# Reading a helical binder against CEP44, one mutation at a time

The target is centrosomal protein of 44 kDa (CEP44), in a sequence assigned to Amniota that may be one domain of the protein. The binder is a 76-residue helical miniprotein.

Target sequence: MATGDLKRSLRKLEKVLRLLNYPKEVDYVGLMKGDTAAALPIISYSLTSYSPYVTEYLMECNVELIAKNDVRFIDTVYKLLRDQFDHKPILTKKQFLQHGFAEWKIQIICDILNCVIKKHKELCGANKTPSQPRKKISQNHSEPSSSNEKTPAEPVSIDVTGRFMTSGKVEKIQRKCAV

Starting binder sequence: SRRIRRLFRWMLRLLRYDYRWYRRRNFKSEEDRRRFLRGEGSPRARRQFLRYLRSILRNFRKVFRRMVRRERRRSQ

Computed backbone of the complex, before any changes:
């Protein structure tokens, strides 16, 4: 019974990860043991690498992604679930940081990913006019502050094969949000 | 501008945190890390690390472009 429930939770997670085009290998052994460390890359990707709309939203809300250590990261995640996503996880922060609770941790990961997807859709379809003013001078010329415009040494064209086919047959077109 | 400086501060903090995370998962010792930095490590691990870094940088570039476009519209 518990093993069957765990596999069902993992299938849910895999489905959601495909929707987000998650690019890394998943530590399934860690997830099945309830190892908190297996969850963290997935959560971090959803907040920082999935949607520029969500990342910008969190920054504008003064959400501080404190990256000192895993405890501080999870503290921030729990605060933003409460304050920005109005969602109460089924485990406490302390329980989430403990070893174990595999099925429940996987559900929390899915809940976080779904909150992010929902927020992405809200922001993507919403008004794109920010209310913050800016100085005319910086508009004029400032290159992006990539003072290091030398690109990475090894570019990777991972999005070539991942266009529509990796989205599966789900027709939710994220593309119209990207423009 | 103030928003752009905050964006880069966020980016730098996240790159540091994600690198620590990657380091913990992929290097058993400091010597493994030094070999990786010298290019002597697994090519697969190197590609995976770079892909991960690129996903973060790609997202932040998109946020930056959005901020610049909004500022141009506002000053028009």
């Amino acid at each position: 019974m518990a093993t069957g429930d765990l596999k069902r939770s993992l299938r849910k997670l895999e489905k959601v990860l495909r929707l987000l085009n998650y690019p890394k290998e998943v530590d399934y052994v860690g997830l099945m043991k309830g190892d908190t460390a297996a969850a963290l890359p997935i959560i971090s990707y959803s907040l920082t690498s999935y949607s520029p709309y969500v990342t910008e939203y969190l920054m504008e809300c003064n959400v501080e992604l404190i990256a000192k250590n895993d405890v501080r990261f999870i503290d921030t995640v729990y605060k933003l679930l409460r304050d920005q996503f109005d969602h109460k996880p089924i485990l406490t922060k302390k329980q989430f940081l403990q070893h174990g609770f595999a099925e429940w941790k996987i559900q929390i990961i899915c809940d976080i990913l779904n909150c992010v997807i929902k927020k992405h859709k809200e922001l993507c379809g919403a008004n794109k006019t920010p209310s913050q003013p800016r100085k005319k001078i910086s508009q004029n010329h400032s290159e992006p502050s990539s003072s290091n415009e030398k690109t990475p040494a090894e570019p990777v064209s991972i999005d070539v094969t991942g266009r529509f086919m990796t989205s599966g047959k789900v027709e939710k077109i994220q593309r119209k949000c990207a423009v | 501008s103030r928003r752009i400086r905050r964006l880069f501060r966020w980016m730098l903090r996240l790159l540091r945190y994600d690198y620590r995370w990657y380091r913990r998962r992929n290097f058993k010792s400091e010597e493994d890390r030094r070999r990786f930095l010298r290019g002597e490590g697994s090519p697969r691990a190197r590609r995976q690390f770079l892909r991960y870094l690129r996903s973060i940088l790609r997202n932040f570039r998109k946020v930056f472009r959005r901020m610049v476009r909004r500022e141009r519209r506002r000053s028009q």

The site has two characters. Target helices offer a greasy, partly polar surface that includes L40, P41, S44, T48, P52, T55 and M59, with acidic E56 and E60 close by. Around them lie loops: K24, E25 and D27 in one, L65 to N69 in another, and a later stretch from A153 to G162. D70 and F73 sit just past the second loop, on a helix.

The starting binder meets this surface mainly with helix 1 and helix 3. On helix 1, W10, L14, Y17 and W21 pack against the target, while arginines such as R3, R13 and R24 pair with its acids. On helix 3, N59, V63, R66 and R70 lie along the target's P52 to E56 region.

Everything said here about structure and outcome comes from a prediction model, not from an experiment, and real binding may differ.

Each candidate below is compared with the parent, meaning the best design so far.

## 1. Y17→Q

Problem: Binder Y17, on helix 1, packs on target A67, N69 and F73 and H-bonds to D70. The mutation Y17→Q swaps this large aromatic for a smaller, polar side chain. Assuming the candidate is built, does it beat the parent at binding the target?

Solution: Most likely yes, and by a large predicted margin, so it becomes the parent. Q17 now packs on I66, and its side chain H-bonds to the backbone of A67. The pose shifts, and W10 gains contacts with T48 and I66 while giving up L58. A plausible reason is that a compact polar side chain suits this exposed loop backbone better than a bulky ring.

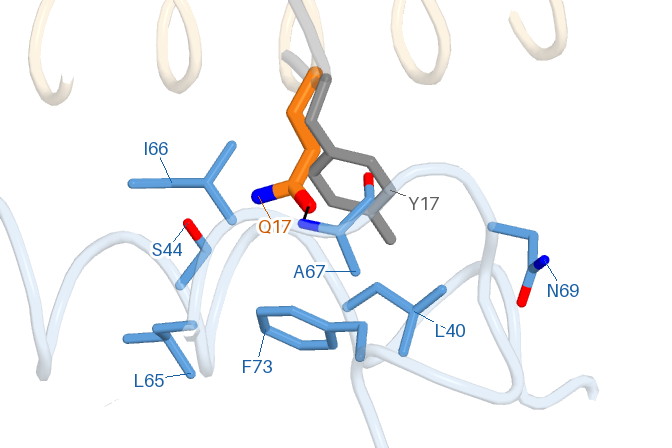
Close-up of Y17→Q, with target residues L40, S44, L65, I66, A67, N69 and F73 in blue, the old side chain in gray and the new one in orange. Only one of the repeated predictions is pictured each time, with dashes for its possible hydrogen bonds; some don't hold up in repeat predictions, and the text doesn't count them.

## 2. R3→Y

Problem: Binder R3, near the start of helix 1, forms a salt bridge with target E60. The mutation R3→Y removes the positive charge and puts an aromatic ring there. Hypothetically, does this make the binder worse at binding the target, or better?

Solution: Neither, according to the prediction; the two are about level and the parent stays. Y3 makes no steady contact with the target. The lost salt bridge seems to cost little, perhaps because a charge pair at an exposed edge is partly paid for by stripping water from both partners.

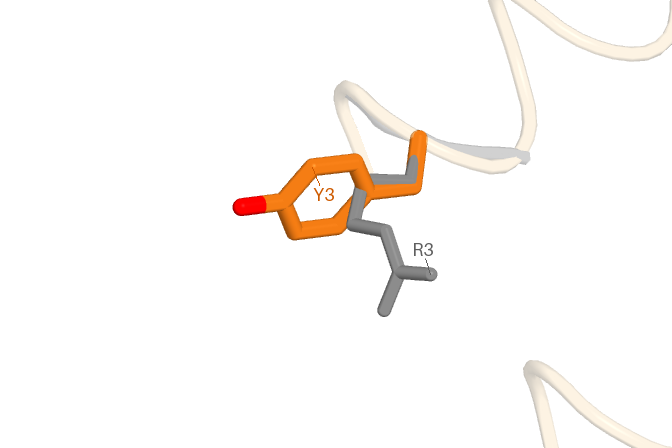
Close-up of R3→Y, with the old binder laid onto the new pose and no target residue near enough to be drawn.

## 3. R13→K

Problem: Binder R13, on helix 1, bridges to target E64 and packs on I66. The mutation R13→K keeps the positive charge but changes the group that carries it. Is the candidate a weaker or a stronger partner for the target?

Solution: Apparently neither; the prediction puts it about even, and the parent stays. K13 keeps both the salt bridge with E64 and the packing on I66. Like has replaced like, which probably explains the tie.

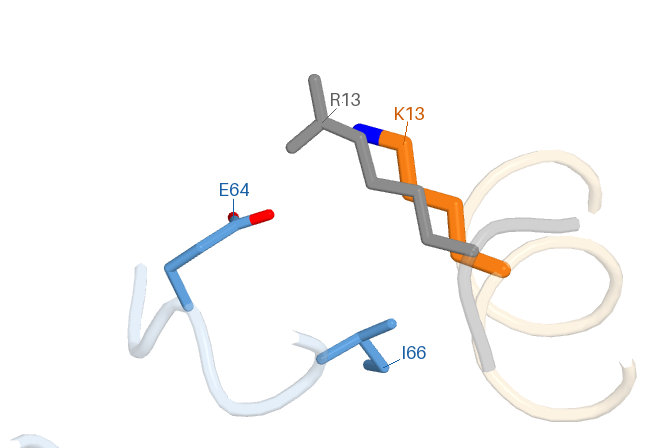
Close-up of R13→K, with target residues E64 and I66 in blue.

## 4. I56→G

Problem: Binder I56, on helix 3, only grazes target S49. The mutation I56→G removes the side chain altogether. Is there any binding benefit?

Solution: None; it is a predicted liability, and the parent stays. G56 still sits only at the margin of S49. Nearby, Y52 picks up Y45 while S55 loses P23. Those small exchanges don't explain the drop. Glycine tends to loosen helices, so the harm may come through the binder's own shape.

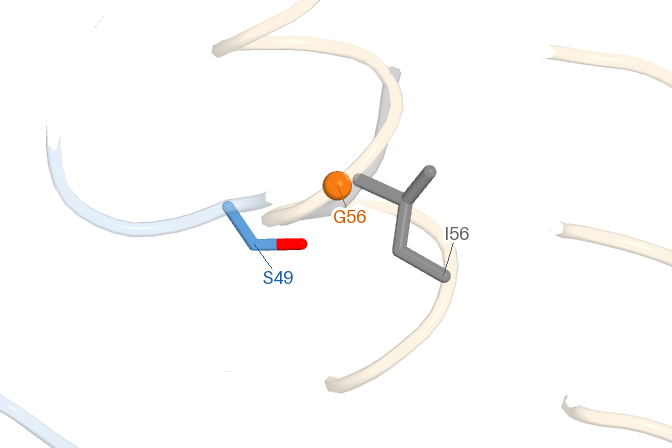
Close-up of I56→G, with the old binder laid onto the new pose and target residue S49 in blue.

## 5. W21→R

Problem: Binder W21, on helix 1, packs on target L40, P41, S44 and F73 and H-bonds to D70. The mutation W21→R trades a broad aromatic for a long, charged side chain. If this candidate is built, does it outdo the parent?

Solution: Probably not; it is expected to fall far short, and the parent stays. The model cannot settle on a trustworthy placement for this variant, so its new contacts can't be read. The likely trouble is that a charged side chain is a poor replacement for an aromatic one against L40, P41 and F73, even with acidic D70 nearby.

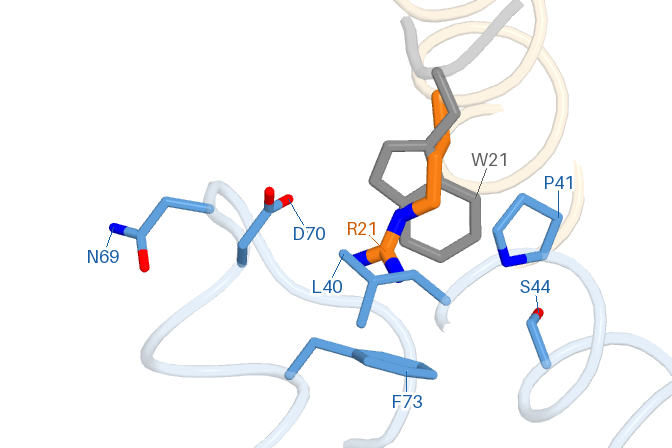
Close-up of W21→R, with the variant laid onto the earlier design's pose and target residues L40, P41, S44, N69, D70 and F73 in blue.

## 6. R20→P

Problem: Binder R20, on helix 1, reaches with its side chain to H-bond the backbone of target A67. The mutation R20→P puts a rigid proline inside the helix. Does the binder get worse or better at holding the target?

Solution: Much worse, by prediction, and the parent stays. P20 has no steady target contact, and R25 loses both its packing and its salt bridge with D27. New contacts appear elsewhere, including a salt bridge from R44 to E25, but they don't make up the difference. Proline commonly disrupts a helix, so the damage probably goes beyond one lost H-bond.

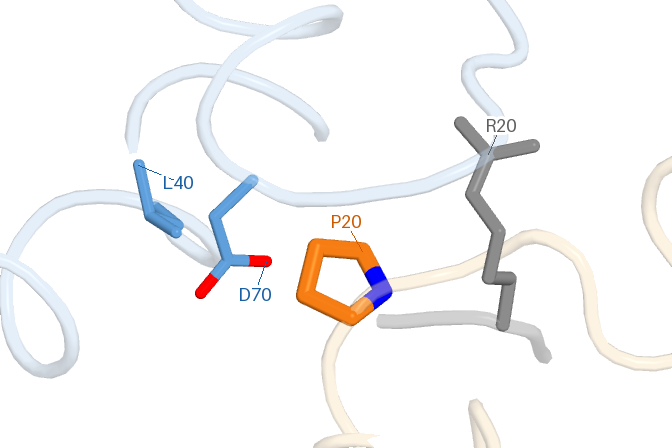
Close-up of R20→P, with the old binder laid onto the new pose and target residues L40 and D70 in blue.

## 7. L7→F with V63→A

Problem: Two mutations arrive together. Binder L7, on helix 1, packs on target M59; V63, on helix 3, packs on P52 and T55. L7→F enlarges one side chain and V63→A trims the other. Is the double mutant a weaker or a stronger partner?

Solution: Neither, it appears; the predicted ranking is about the same and the parent stays. Neither new residue keeps a steady target contact, and R3 and R6 also lose theirs. In exchange, D18 forms a salt bridge with K24, and Q17 H-bonds to the backbone of L65. These gains may offset the losses, but the pair can't tell us what either mutation does alone.

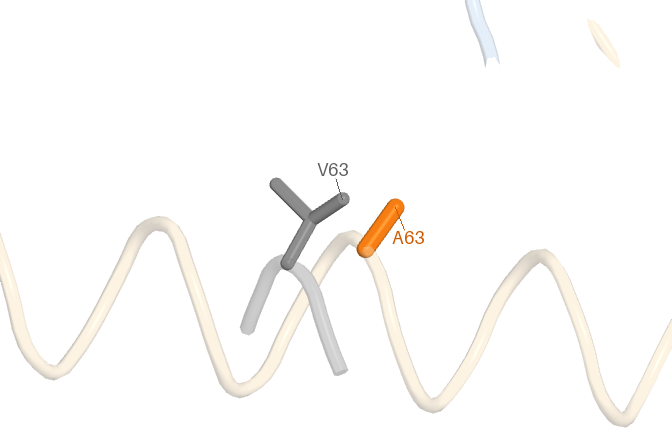
Close-up of V63→A, with the old binder laid onto the new pose and no target residue near enough to be drawn.

## 8. I56→T

Problem: Position 56 on helix 3 returns. In the parent, I56 still only grazes target S49. The mutation I56→T keeps a branched side chain but makes it more polar. Any binding benefit?

Solution: Yes, a plain predicted benefit, and this candidate becomes the parent. T56 itself merely brushes K24. Around it the pose shifts: D18 bridges to K24, R51 bridges to E25, and Q17 adds an H-bond to the backbone of L65, while R3 and R6 lose contacts. The direct contacts of residue 56 don't account for the gain; a more polar side chain may simply suit this edge better.

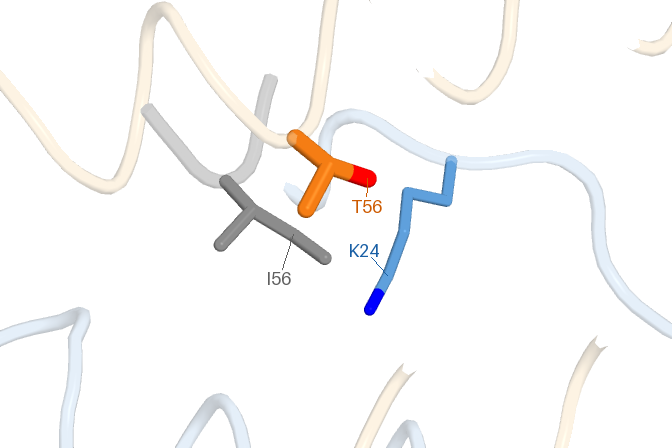
Close-up of I56→T, with the old binder laid onto the new pose and target residue K24 in blue.

## 9. Q48→E

Problem: Binder Q48, at the start of helix 3, lies at the fringe of target E25. The mutation Q48→E adds a negative charge. Were it built, would this candidate beat the parent?

Solution: Probably not; it is predicted to be far weaker, and the parent stays. E48 packs on E25, setting two negative charges side by side. The salt bridges from D18 to K24 and from R51 to E25 disappear, though R3 regains E60. Repulsion between like charges is the likely cause.

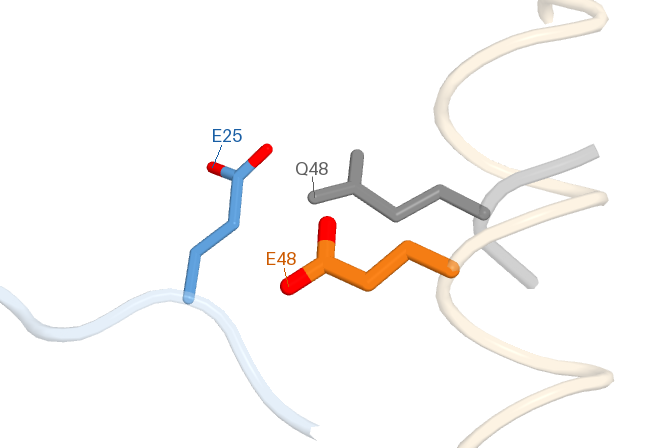
Close-up of Q48→E, with the old binder laid onto the new pose and target residue E25 in blue.

## 10. D18→N with R70→M

Problem: Here again two mutations come together. Binder D18, on helix 1, bridges to target K24. R70, on helix 3, bridges to E56 and packs on P52, Y53 and E56. D18→N and R70→M each remove a charge. Is the result worse at binding, or better?

Solution: Worse, the model expects, and the parent stays. N18 only skims K24 and S44, and M70 has little more than a glancing approach to E56 and E60. N59 and R66 also lose contacts. Losing two charge pairs is a reasonable explanation, but the blame can't be divided between them.

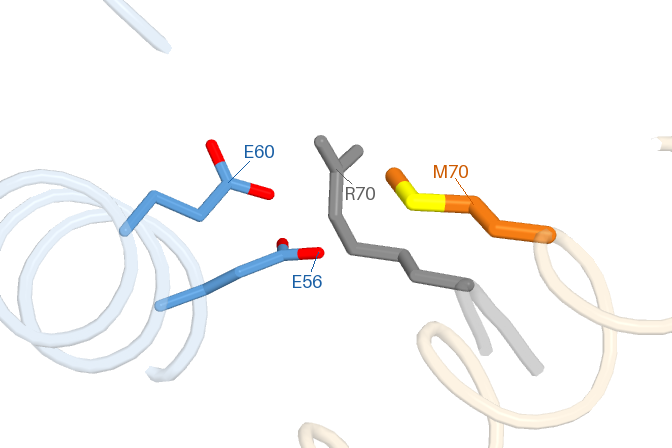
Close-up of R70→M, with the old binder laid onto the new pose and target residues E56 and E60 in blue.

## 11. W10→D

Problem: Binder W10, on helix 1, packs on target T48, T55, M59, L65 and I66. The mutation W10→D puts a small, negatively charged side chain in its place. Is this a weaker or a stronger partner?

Solution: Much weaker, it appears, and the parent stays. D10 keeps only I66. L14 gains L65 and M67 gains M59, yet the prediction still falls heavily. A short, charged side chain probably can't replace a large aromatic among M59, L65 and I66.

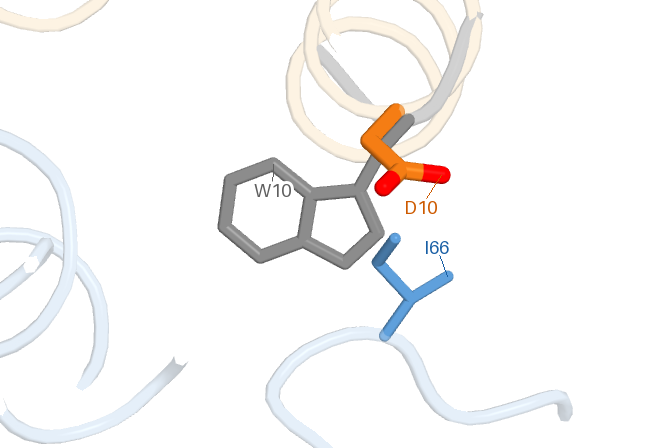
Close-up of W10→D, with the old binder laid onto the new pose and target residue I66 in blue.

## 12. W10→M

Problem: The same binder W10, with the same five target contacts, now changes to methionine. W10→M keeps the position hydrophobic but gives up the wide aromatic surface. Any benefit to binding?

Solution: None; it is a predicted liability, though a less severe one than aspartate, and the parent stays. M10 packs on M59 alone. Greasiness seems to help here, but size and aromatic surface seem to matter too.

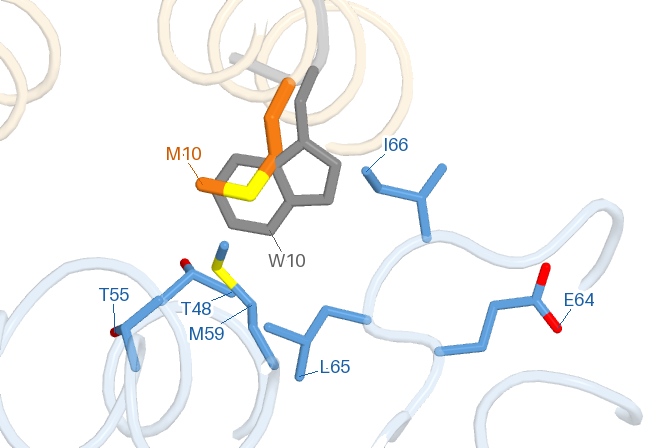
Close-up of W10→M, with target residues T48, T55, M59, E64, L65 and I66 in blue.

## 13. L14→E

Problem: Binder L14, one helical turn beyond W10, packs on target T48 and I66. The mutation L14→E offers a charged side chain in place of a greasy one. Does this candidate, if made, surpass the parent?

Solution: Probably not; a large predicted loss leaves the parent in place. E14 still packs on T48 and I66 and even H-bonds to S44 and T48. Meanwhile W10 loses I66 and R20 loses its H-bond to the backbone of A67. The new H-bonds apparently don't repay the cost of burying a charge beside I66.

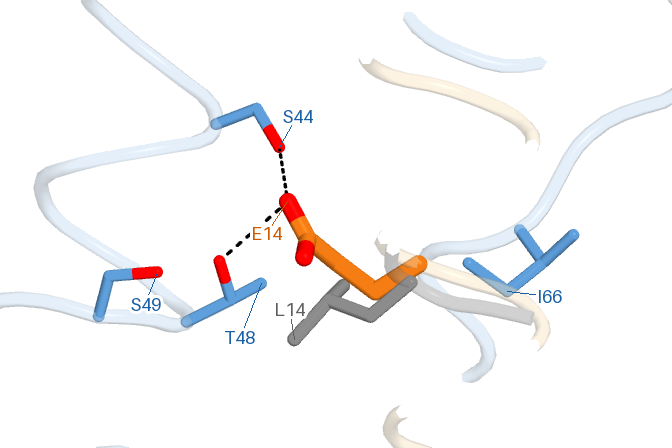
Close-up of L14→E, with the old binder laid onto the new pose and target residues S44, T48, S49 and I66 in blue.

## 14. W21→M

Problem: Binder W21 packs on target L40, P41, S44 and F73 and H-bonds to D70. The mutation W21→M keeps a hydrophobic side chain without the ring. Does binding get worse or better?

Solution: Much worse, by prediction, and the parent stays. M21 still packs on all four residues, but the H-bond to D70 is gone, and N59 and R66 lose contacts on helix 3. Touching the same residues isn't enough; tryptophan's larger aromatic surface and its H-bond probably both count.

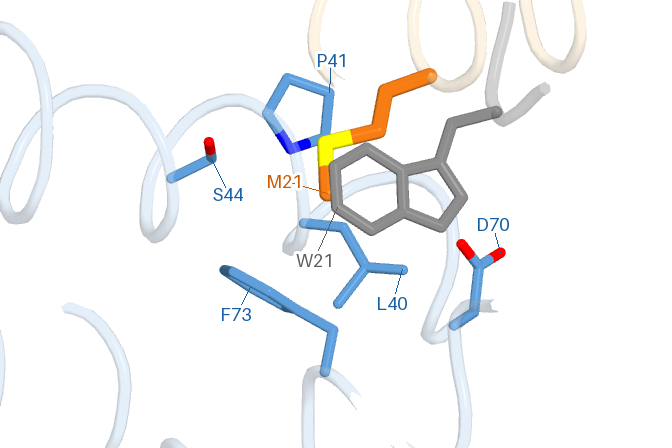
Close-up of W21→M, with target residues L40, P41, S44, D70 and F73 in blue.

## 15. R13→G with L57→R

Problem: Another pair. Binder R13, on helix 1, now packs only on target I66. L57, on helix 3, has no steady target contact. R13→G removes a side chain, and L57→R adds a long, positive one. Is the double mutant a weaker or a stronger partner?

Solution: Stronger, it appears, by a plain margin, and it becomes the parent. G13 hardly meets I66, and R57 just reaches V156. R16 gains packing on F164, while N59 loses Y45. These contacts only partly explain the gain. Exchanging exposed grease for charge at 57 may help, but the pair doesn't show which mutation matters.

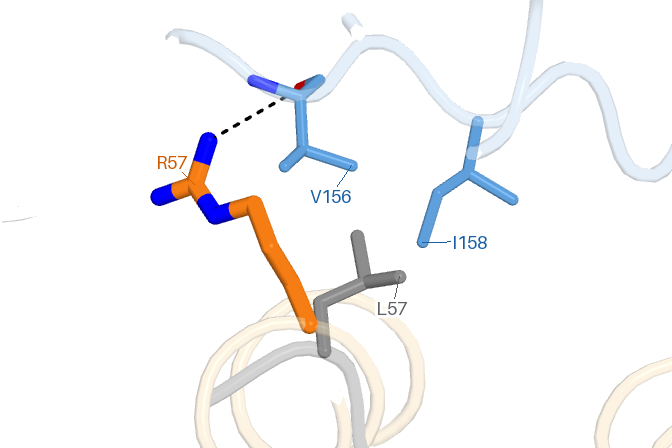
Close-up of L57→R, with the old binder laid onto the new pose and target residues V156 and I158 in blue.

## 16. L12→R

Problem: Binder L12, on helix 1, has no steady contact with the target. The mutation L12→R places a positive charge there. Any binding benefit?

Solution: None; it is a severe predicted liability, and the parent stays. R12 makes no steady target contact either, yet the whole pose comes out different. Interface contacts can't explain that directly. One inference is that L12 helps pack the binder's own helices, where a charge would be unwelcome.

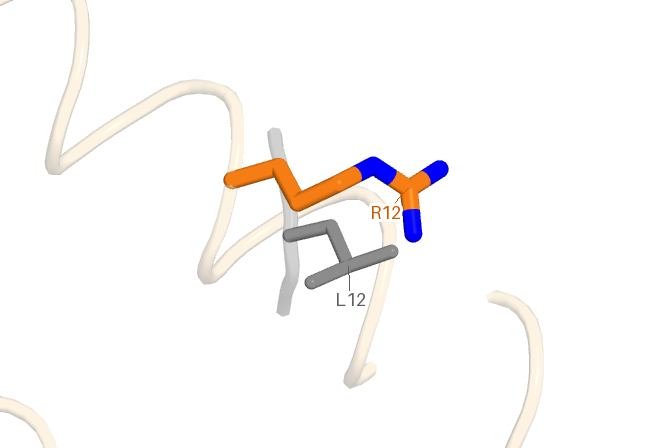
Close-up of L12→R, with the old binder laid onto the new pose and no target residue near enough to be drawn.

## 17. Q48→E, on the newer parent

Problem: Binder Q48 again sits at the fringe of target E25, but the parent now carries G13 and R57. Does Q48→E fare any differently here, and does it beat this parent?

Solution: Probably not; it is again predicted to fall far behind, and the parent stays. E48 packs on K24 and E25 and H-bonds to the backbone of E25, but its charge still sits close to E25's. The bridges from D18 to K24 and from R51 to E25 are lost once more. Like-charge repulsion remains the simplest reading.

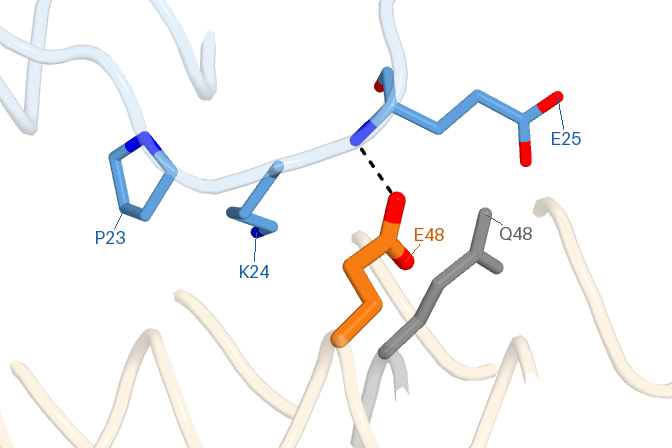
Close-up of Q48→E, with the old binder laid onto the new pose and target residues P23, K24 and E25 in blue.

## The design that remains

The overall best is the parent left standing after candidate 15. It carries Y17→Q, I56→T, R13→G and L57→R, and is predicted to be far better than the starting binder, with a confidently modelled interface.

Final binder sequence: SRRIRRLFRWMLGLLRQDYRWYRRRNFKSEEDRRRFLRGEGSPRARRQFLRYLRSTRRNFRKVFRRMVRRERRRSQ

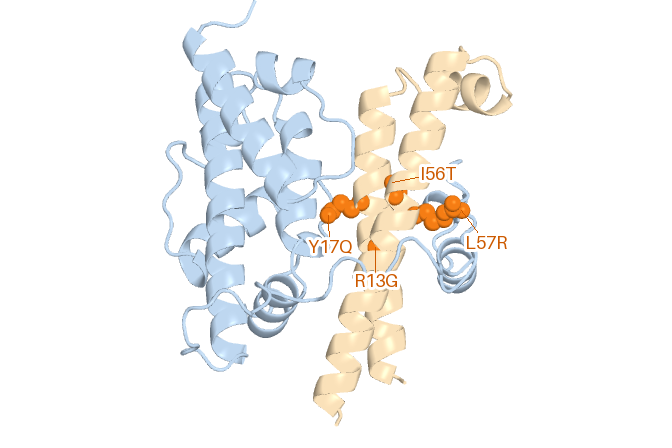
The whole final complex, with the target in pale blue, the binder in pale orange, and the side chains that differ from the start as orange spheres.

## What this target wants from a binder

The predictions favor a helix 1 with a hydrophobic face. Position 21 wants tryptophan against target L40, P41, S44 and F73, beside D70; both arginine and methionine cost a great deal. Position 10 also wants tryptophan, near T55, M59, L65 and I66: methionine is worse and aspartate far worse. Position 14 favors leucine over glutamate, even though glutamate finds H-bonds.

Next to the 65–67 loop, the predictions favor a polar side chain that can reach the backbone, as Q17 does. R20 also reaches the backbone of A67, but only proline was tried there, so the lesson is chiefly to keep proline out of this helix.

Charge should complement the target. Near E25, a neutral Q48 is favored over glutamate, in two different parents. Keeping D18 opposite K24 and R70 opposite E56 looks sensible, though those two were only changed together. Not every charge pair is precious: R3 can become tyrosine at little predicted cost.

Finally, residues with little target contact can still matter. The predictions favor threonine at 56 and disfavor glycine, and they strongly disfavor arginine at 12. Position 13 accepts lysine, and its glycine belongs to a helpful pair with R57 whose separate effects are unknown.